# Tuning a minibinder against a DUF1257 domain

The DUF1257 domain-containing protein from Cyanobacteriota offers a site where a strand runs beside a helix. A binder must satisfy the strand's exposed backbone groups while also covering a mixture of nonpolar, polar and charged side chains.

Target sequence: MSHFSTLRSKITDAELLKASLRDLGFTVETNTEVRGMGCQRVHADIVAVLDGSYDIGWVHNEDGTYSIVADLWGVARKHNLAELMTSVNQKYAVQQTLSAVAKRPGLQNANIQVKVRG

Starting binder: QKKEINLIIIPPKGNVAIYFFYSKSKKDKSKFVLAALYYLTKKGKKLPSKYIDLSNKSFDQVLDLFEKLAKQ

Folding the sequences together gives this model.
């Protein structure tokens, strides 16, 4: 038994998830281990590398969604996981829209502007 | 500490633009928070009082309508 926890998510698209994580500034790895406290490791399909020797992983479920796997105690030492996940979800939603627009023939040449408001 | 992202899509022809609004939220949101389609002037500025609120529509419904209107 380890300190790793699993959280459900509605994310289904691996490429959009990876794009979202990279846009947030994370190093992204695939099919590798999530670092936990001490020598604890678990496998994940997508891994966001964090500072301080901990990672966040995404594991593909049979229903097509991704679950989040992380050592919550280790991650919490330097990060707010809840806020990080809200940022990931925001970026993922934008990426879904961009992907959907790119697939529509009527919108192929549309001007697309992305504006960030604080 | 950025809280909101606006995605604005303007087709090469037609007089409409669509605005998607994405807020940072603790809820698990996987689509836009607000969506509105604005009619544009000949100079490409939105007409603030002439819009269609699409926030209660599904993602596909919003894009289907936008694509149809962008062809006119």

All structures and outcomes described here were predicted computationally, not measured by experiment.

The binder has 72 residues, so higher numbers belong to the target, and lower ones to the binder unless stated otherwise. Initially, its first strand paired with target residues N111–R117, its second strand lay against the target helix, and its own helix reached R104 and L107. Each mutant was built from and compared with the best design so far, called the baseline, and replaced it only if computed binding improved.

## 1. S30→M / D64→E

S30→M / D64→E was disfavored by the calculation. In a binder loop, methionine reached N89, whereas serine had only grazed A93 and Q96. On the binder helix, glutamate kept the negative charge but lost the salt bridge to R104, suggesting that side-chain length mattered. The baseline stayed.

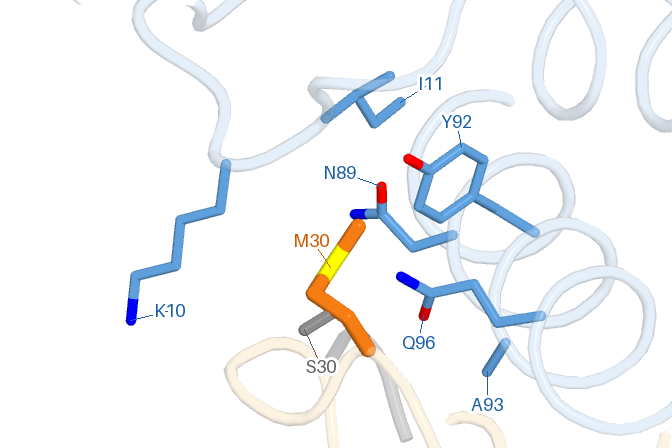
S30→M near target N89, A93 and Q96, with the old side chain gray, the new one orange and target residues blue. Each close-up shows one of several predicted models, with close polar atoms joined by dashes; the text counts only contacts that most of the models share.

## 2. N6→A / I9→H

With N6→A / I9→H, computed binding fell sharply. No reliable complex emerged. Both positions lay in the first strand: N6 had bonded to K115 through its backbone, which alanine could also do, while I9 had rested against V101 and I112. Polar histidine in that nonpolar setting was the likelier problem.

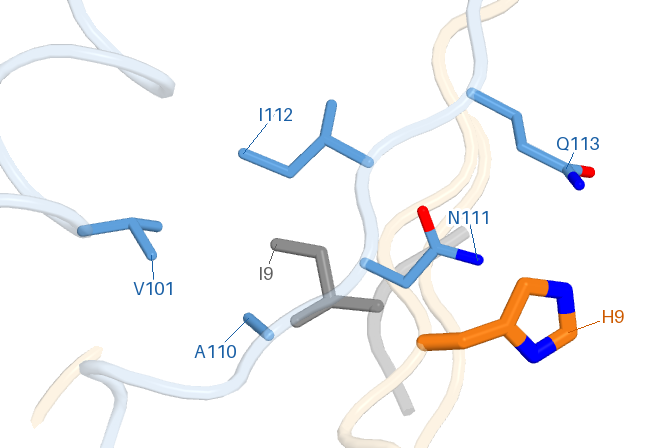
I9→H beside target V101 and I112.

## 3. L7→F / F20→L

L7→F / F20→L was expected to reduce affinity greatly. The new ring on the first strand kept T97 and reached V94 and V114, but gave up L98. On the second strand, leucine lost the contact F20 had made with T97. Both positions remained hydrophobic, so shape was probably at fault.

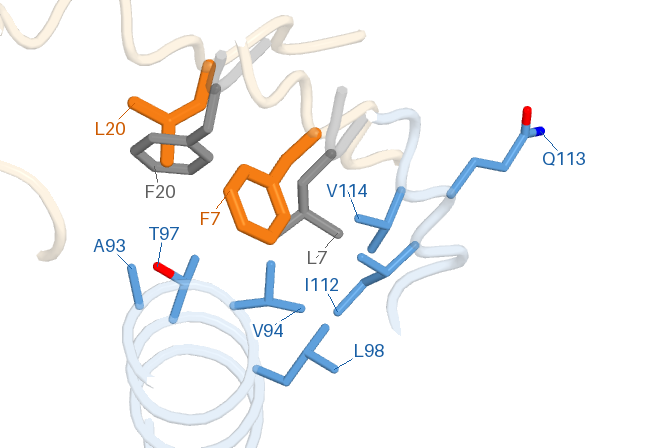
L7→F / F20→L among target V94, T97, L98 and V114.

## 4. I9→D / D64→Y

The calculation strongly disfavored I9→D / D64→Y. It gave no dependable binding arrangement. Burying a carboxylate beside V101 and I112 would be costly, and tyrosine removed a charge that had paired with R104. Either could have contributed.

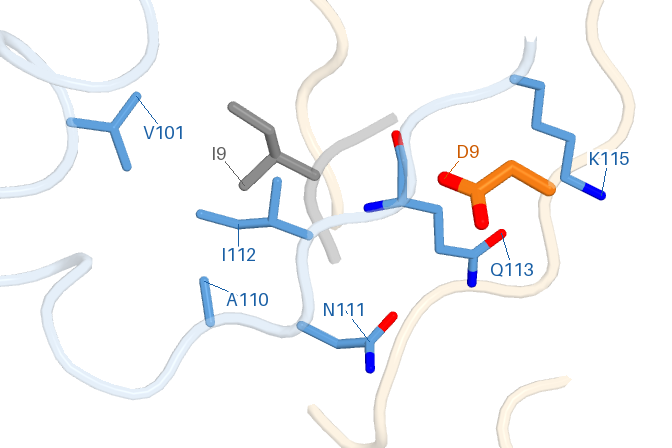
I9→D near target V101 and I112, with the mutant laid onto the earlier design's pose.

## 5. I5→L / I8→E / D64→Q

I5→L / I8→E / D64→Q was predicted to be harmful. In the first strand, L5 traded K91 for V114, and E8 replaced a packing contact with K115 by a salt bridge. Neutral Q64, however, lost the bridge to R104, and L7 left L98. The new ion pair apparently did not offset the other changes.

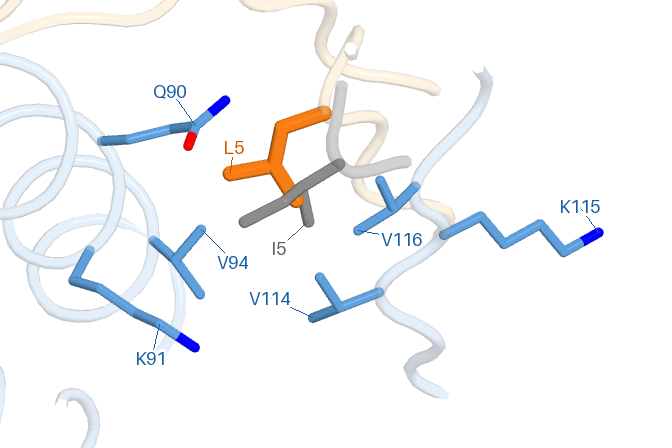
I5→L among target Q90, K91, V94 and V114.

## 6. I9→S / E67→N

Computed binding dropped steeply for I9→S / E67→N. The complex could not be modelled reliably. Serine offered little nonpolar surface to V101 and I112. On the helix, E67 had paired with R104 and bonded to the G106 backbone, and shorter, uncharged asparagine was unlikely to do both jobs.

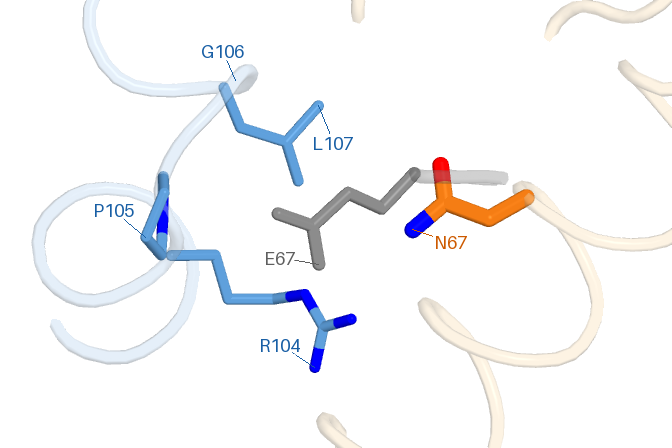
E67→N beside target R104, G106 and L107.

## 7. K29→P / L63→F

K29→P / L63→F was favored by the calculation. On the helix, L63 had touched A100 and R104, and phenylalanine added V101 and L107, plausibly filling a nonpolar patch more completely. In the loop, proline settled against N89, which lysine had only brushed. Although E67 lost its hydrogen bond to G106, this mutant became the baseline.

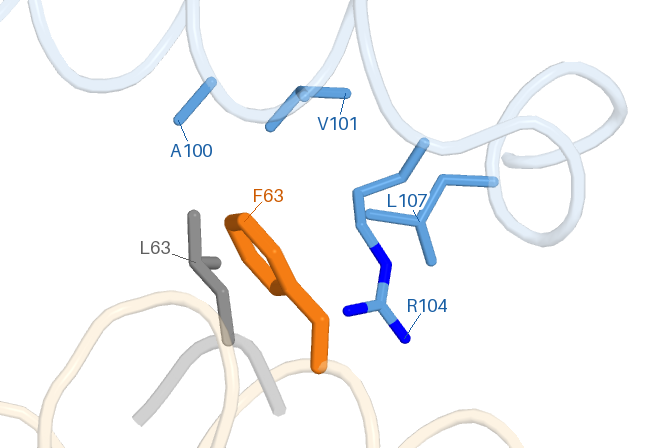
L63→F against target A100, V101, R104 and L107.

## 8. P12→G / S25→L / F63→Y

P12→G / S25→L / F63→Y was predicted to be very harmful. No trustworthy pose was found. Glycine removed the loop ring that had met N109, and tyrosine added a hydroxyl at the largely nonpolar patch around V101 and L107. Loop residue S25 had made no lasting target contact. The three effects could not be separated.

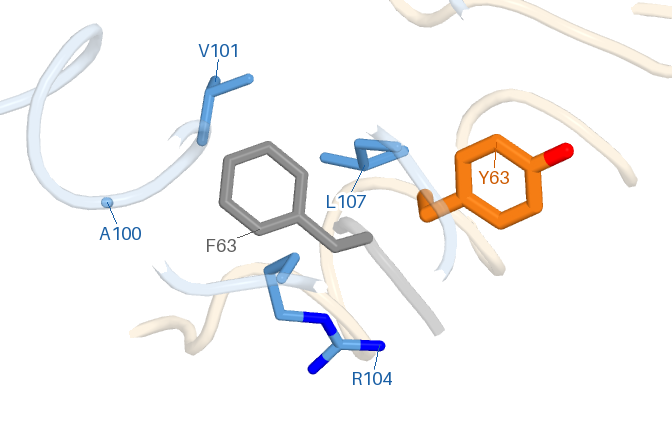
F63→Y near target V101 and L107, with the mutant laid onto the earlier design's pose.

## 9. I10→L / F20→I / K24→R

For I10→L / F20→I / K24→R, the expected affinity was much lower. L10 preserved the strand pairing with N111, and in the loop R24 exchanged contact with S87 for a salt bridge to E83. I20 scarcely reached T97, while L7 lost L98 and I112. Poorer packing along the strands may have outweighed the added bridge.

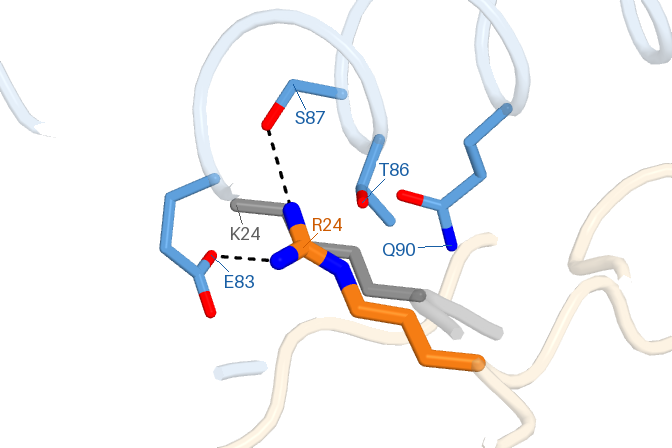
K24→R near target E83, T86 and S87.

## 10. I9→N / S23→Y / F63→L

I9→N / S23→Y / F63→L sent computed binding far down. The model gave no credible complex. Leucine reversed the earlier enlargement at 63, and tyrosine added bulk to the loop near Q90. I9 had only marginal target contacts in this baseline, so any cost of asparagine may have involved the binder's own packing.

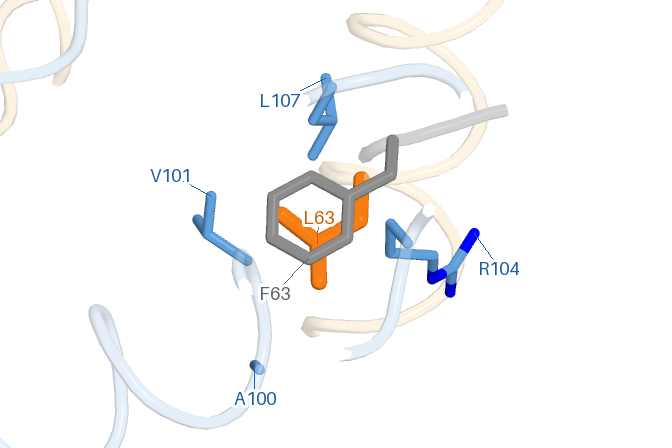
F63→L beside target A100, V101, R104 and L107.

## 11. E4→D / K26→M

E4→D / K26→M was expected to enhance affinity. D4 retained the strand's backbone bond to R117. Loop residue K26 had merely skimmed T86, but methionine lay against Q90 and A93 and made a backbone hydrogen bond with N89. A nonpolar chain plausibly suited this helix face better, although K2 also gained bonds to E83 and T86. Both mutations entered the baseline.

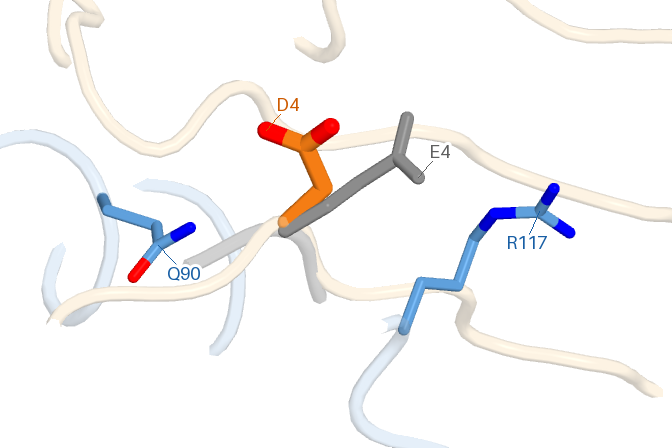
E4→D near target Q90 and R117.

## 12. I10→T / S30→N / F32→P

I10→T / S30→N / F32→P was predicted to be helpful. Threonine, a good strand former, kept the pairing with N111. N30 bonded to the backbone of target K10, where serine had only grazed Q96. P32 made little target contact, like F32 before it, but may have shaped the loop: P29 gained a backbone bond to A93. All three were carried forward.

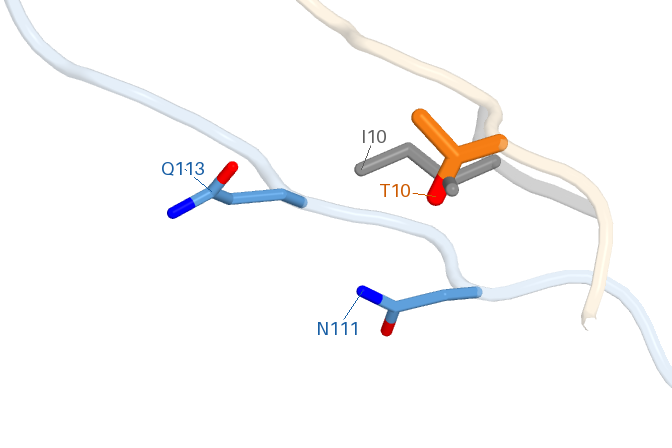
I10→T beside target N111 and Q113.

## 13. F20→Y / F59→L

With F20→Y / F59→L, computed binding went down. Y20 still met T97. On the helix, F59 had spanned Q96, T97 and A100, whereas leucine touched only T97. The smaller footprint was a plausible cause, though the new hydroxyl at 20 was not tested alone.

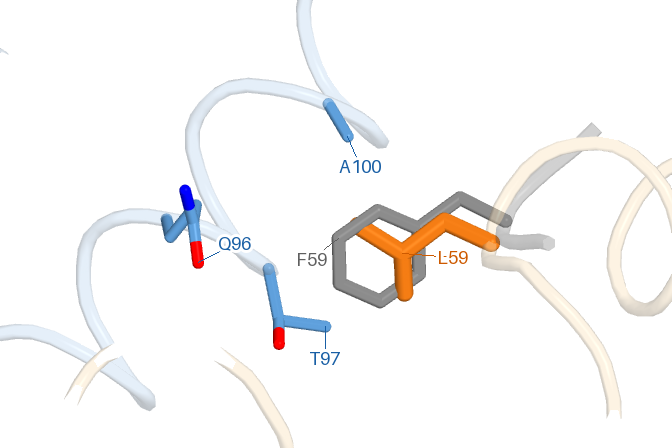
F59→L against target Q96, T97 and A100.

## 14. K3→Q / Y22→I

The calculation disfavored K3→Q / Y22→I. Just before the first strand, glutamine kept Q90 and V116 but lost contact with R117 and G118. On the second strand, isoleucine still covered A93 and V94 but could not hydrogen-bond to T97. Tyrosine's combination of ring and hydroxyl probably suited this partly polar surface better.

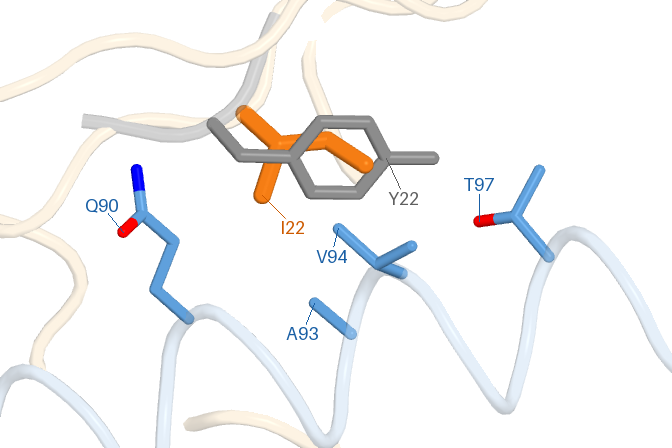
Y22→I near target Q90, A93, V94 and T97.

## 15. F20→S / D64→Y

F20→S / D64→Y was expected to cut affinity severely. Serine lost the contact with T97, and tyrosine lost the salt bridge to R104. F59 also slipped from A100, suggesting that the disturbance spread beyond the mutated positions.

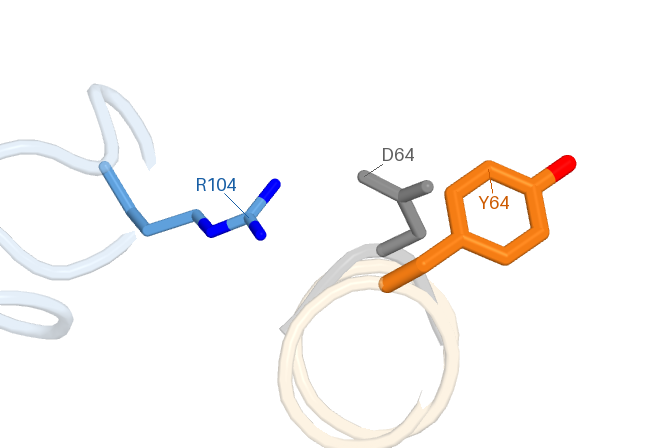
D64→Y near target R104, with the old binder laid onto the new pose.

## 16. M26→A / P29→W / D60→Y

M26→A / P29→W / D60→Y was strongly disfavored by the calculation. Alanine kept only Q90 of methionine's partners. Tryptophan, despite its size, lost target I11, and N30 no longer bonded to target K10. On the helix, Y60 gave up a salt bridge to R104. A looser loop fit may have accounted for much of the decline.

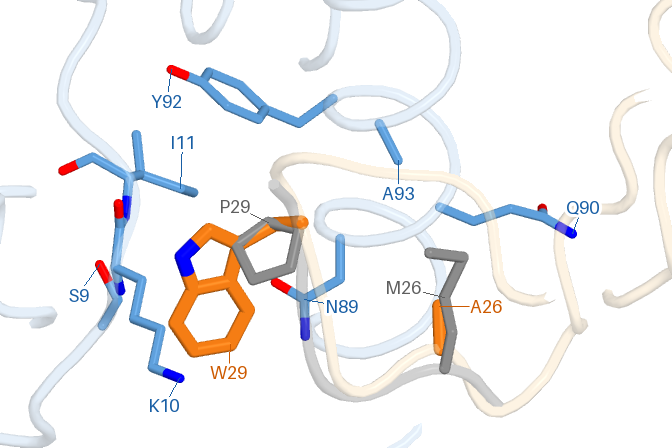
P29→W / M26→A near target K10, I11, N89, Q90 and A93.

## 17. K3→R / D60→L

K3→R / D60→L was predicted to be harmless, leaving computed binding about the same. Arginine kept Q90, V116 and R117, though not G118. Leucine lost the salt bridge to R104, so that bridge appeared dispensable, unless gains around R3 compensated. The baseline was retained.

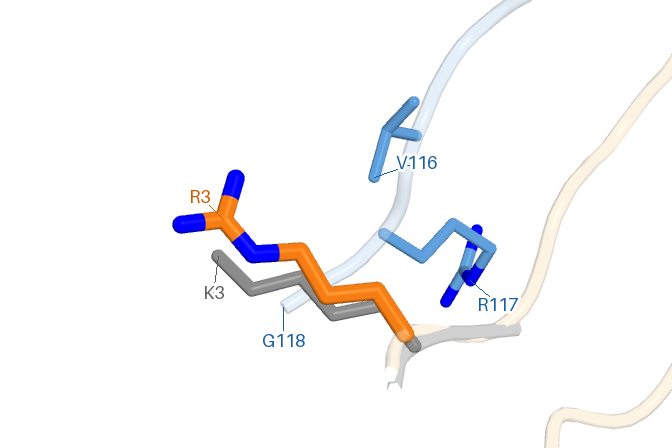
K3→R beside target V116, R117 and G118.

## The resulting design

Mutant 12 was the best overall, carrying E4→D / I10→T / K26→M / K29→P / S30→N / F32→P / L63→F. Its interface was modelled with confidence, and its predicted binding was far better than that of the starting design.

Final binder: QKKDINLIITPPKGNVAIYFFYSKSMKDPNKPVLAALYYLTKKGKKLPSKYIDLSNKSFDQVFDLFEKLAKQ

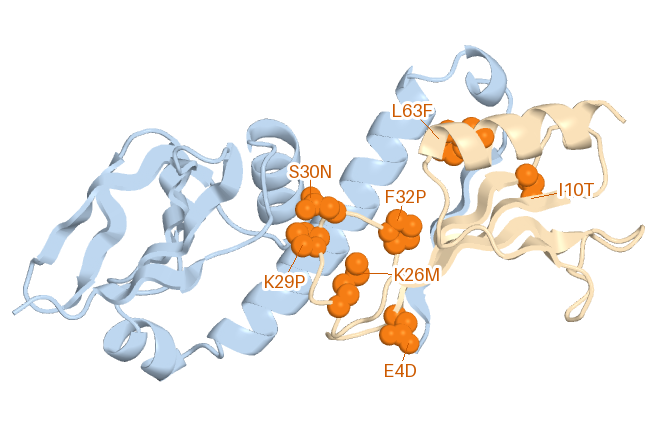
The final complex, with the target pale blue, the binder pale orange and side chains that differ from the start as orange spheres.

## What the target wants

Because mutations always came in groups, preferences at single positions are inferences. The predictions favor a strand that pairs through binder positions 4, 6, 8 and 10 with target R117, K115, Q113 and N111. Between these, they favor aliphatic I5, L7 and I9, facing the nonpolar seam between the target's strand and helix.

Along the target helix, they favor aromatic side chains: F20 and F59 at T97, Y22 with its hydroxyl bonded to T97, and F63 over A100, V101 and L107. In the binder loop, they favor nonpolar M26, compact P29 and hydrogen-bonding N30, which together reach N89–A93 and target K10. Near R104, they favor the acids D64 and E67, while D60 seems more replaceable.

The changes to avoid, by these predictions, are polar or charged residues at 9, smaller side chains in place of the aromatics, and replacement of D64, even by glutamate. Neither extra bulk nor a new salt bridge guaranteed better computed binding when existing packing was lost.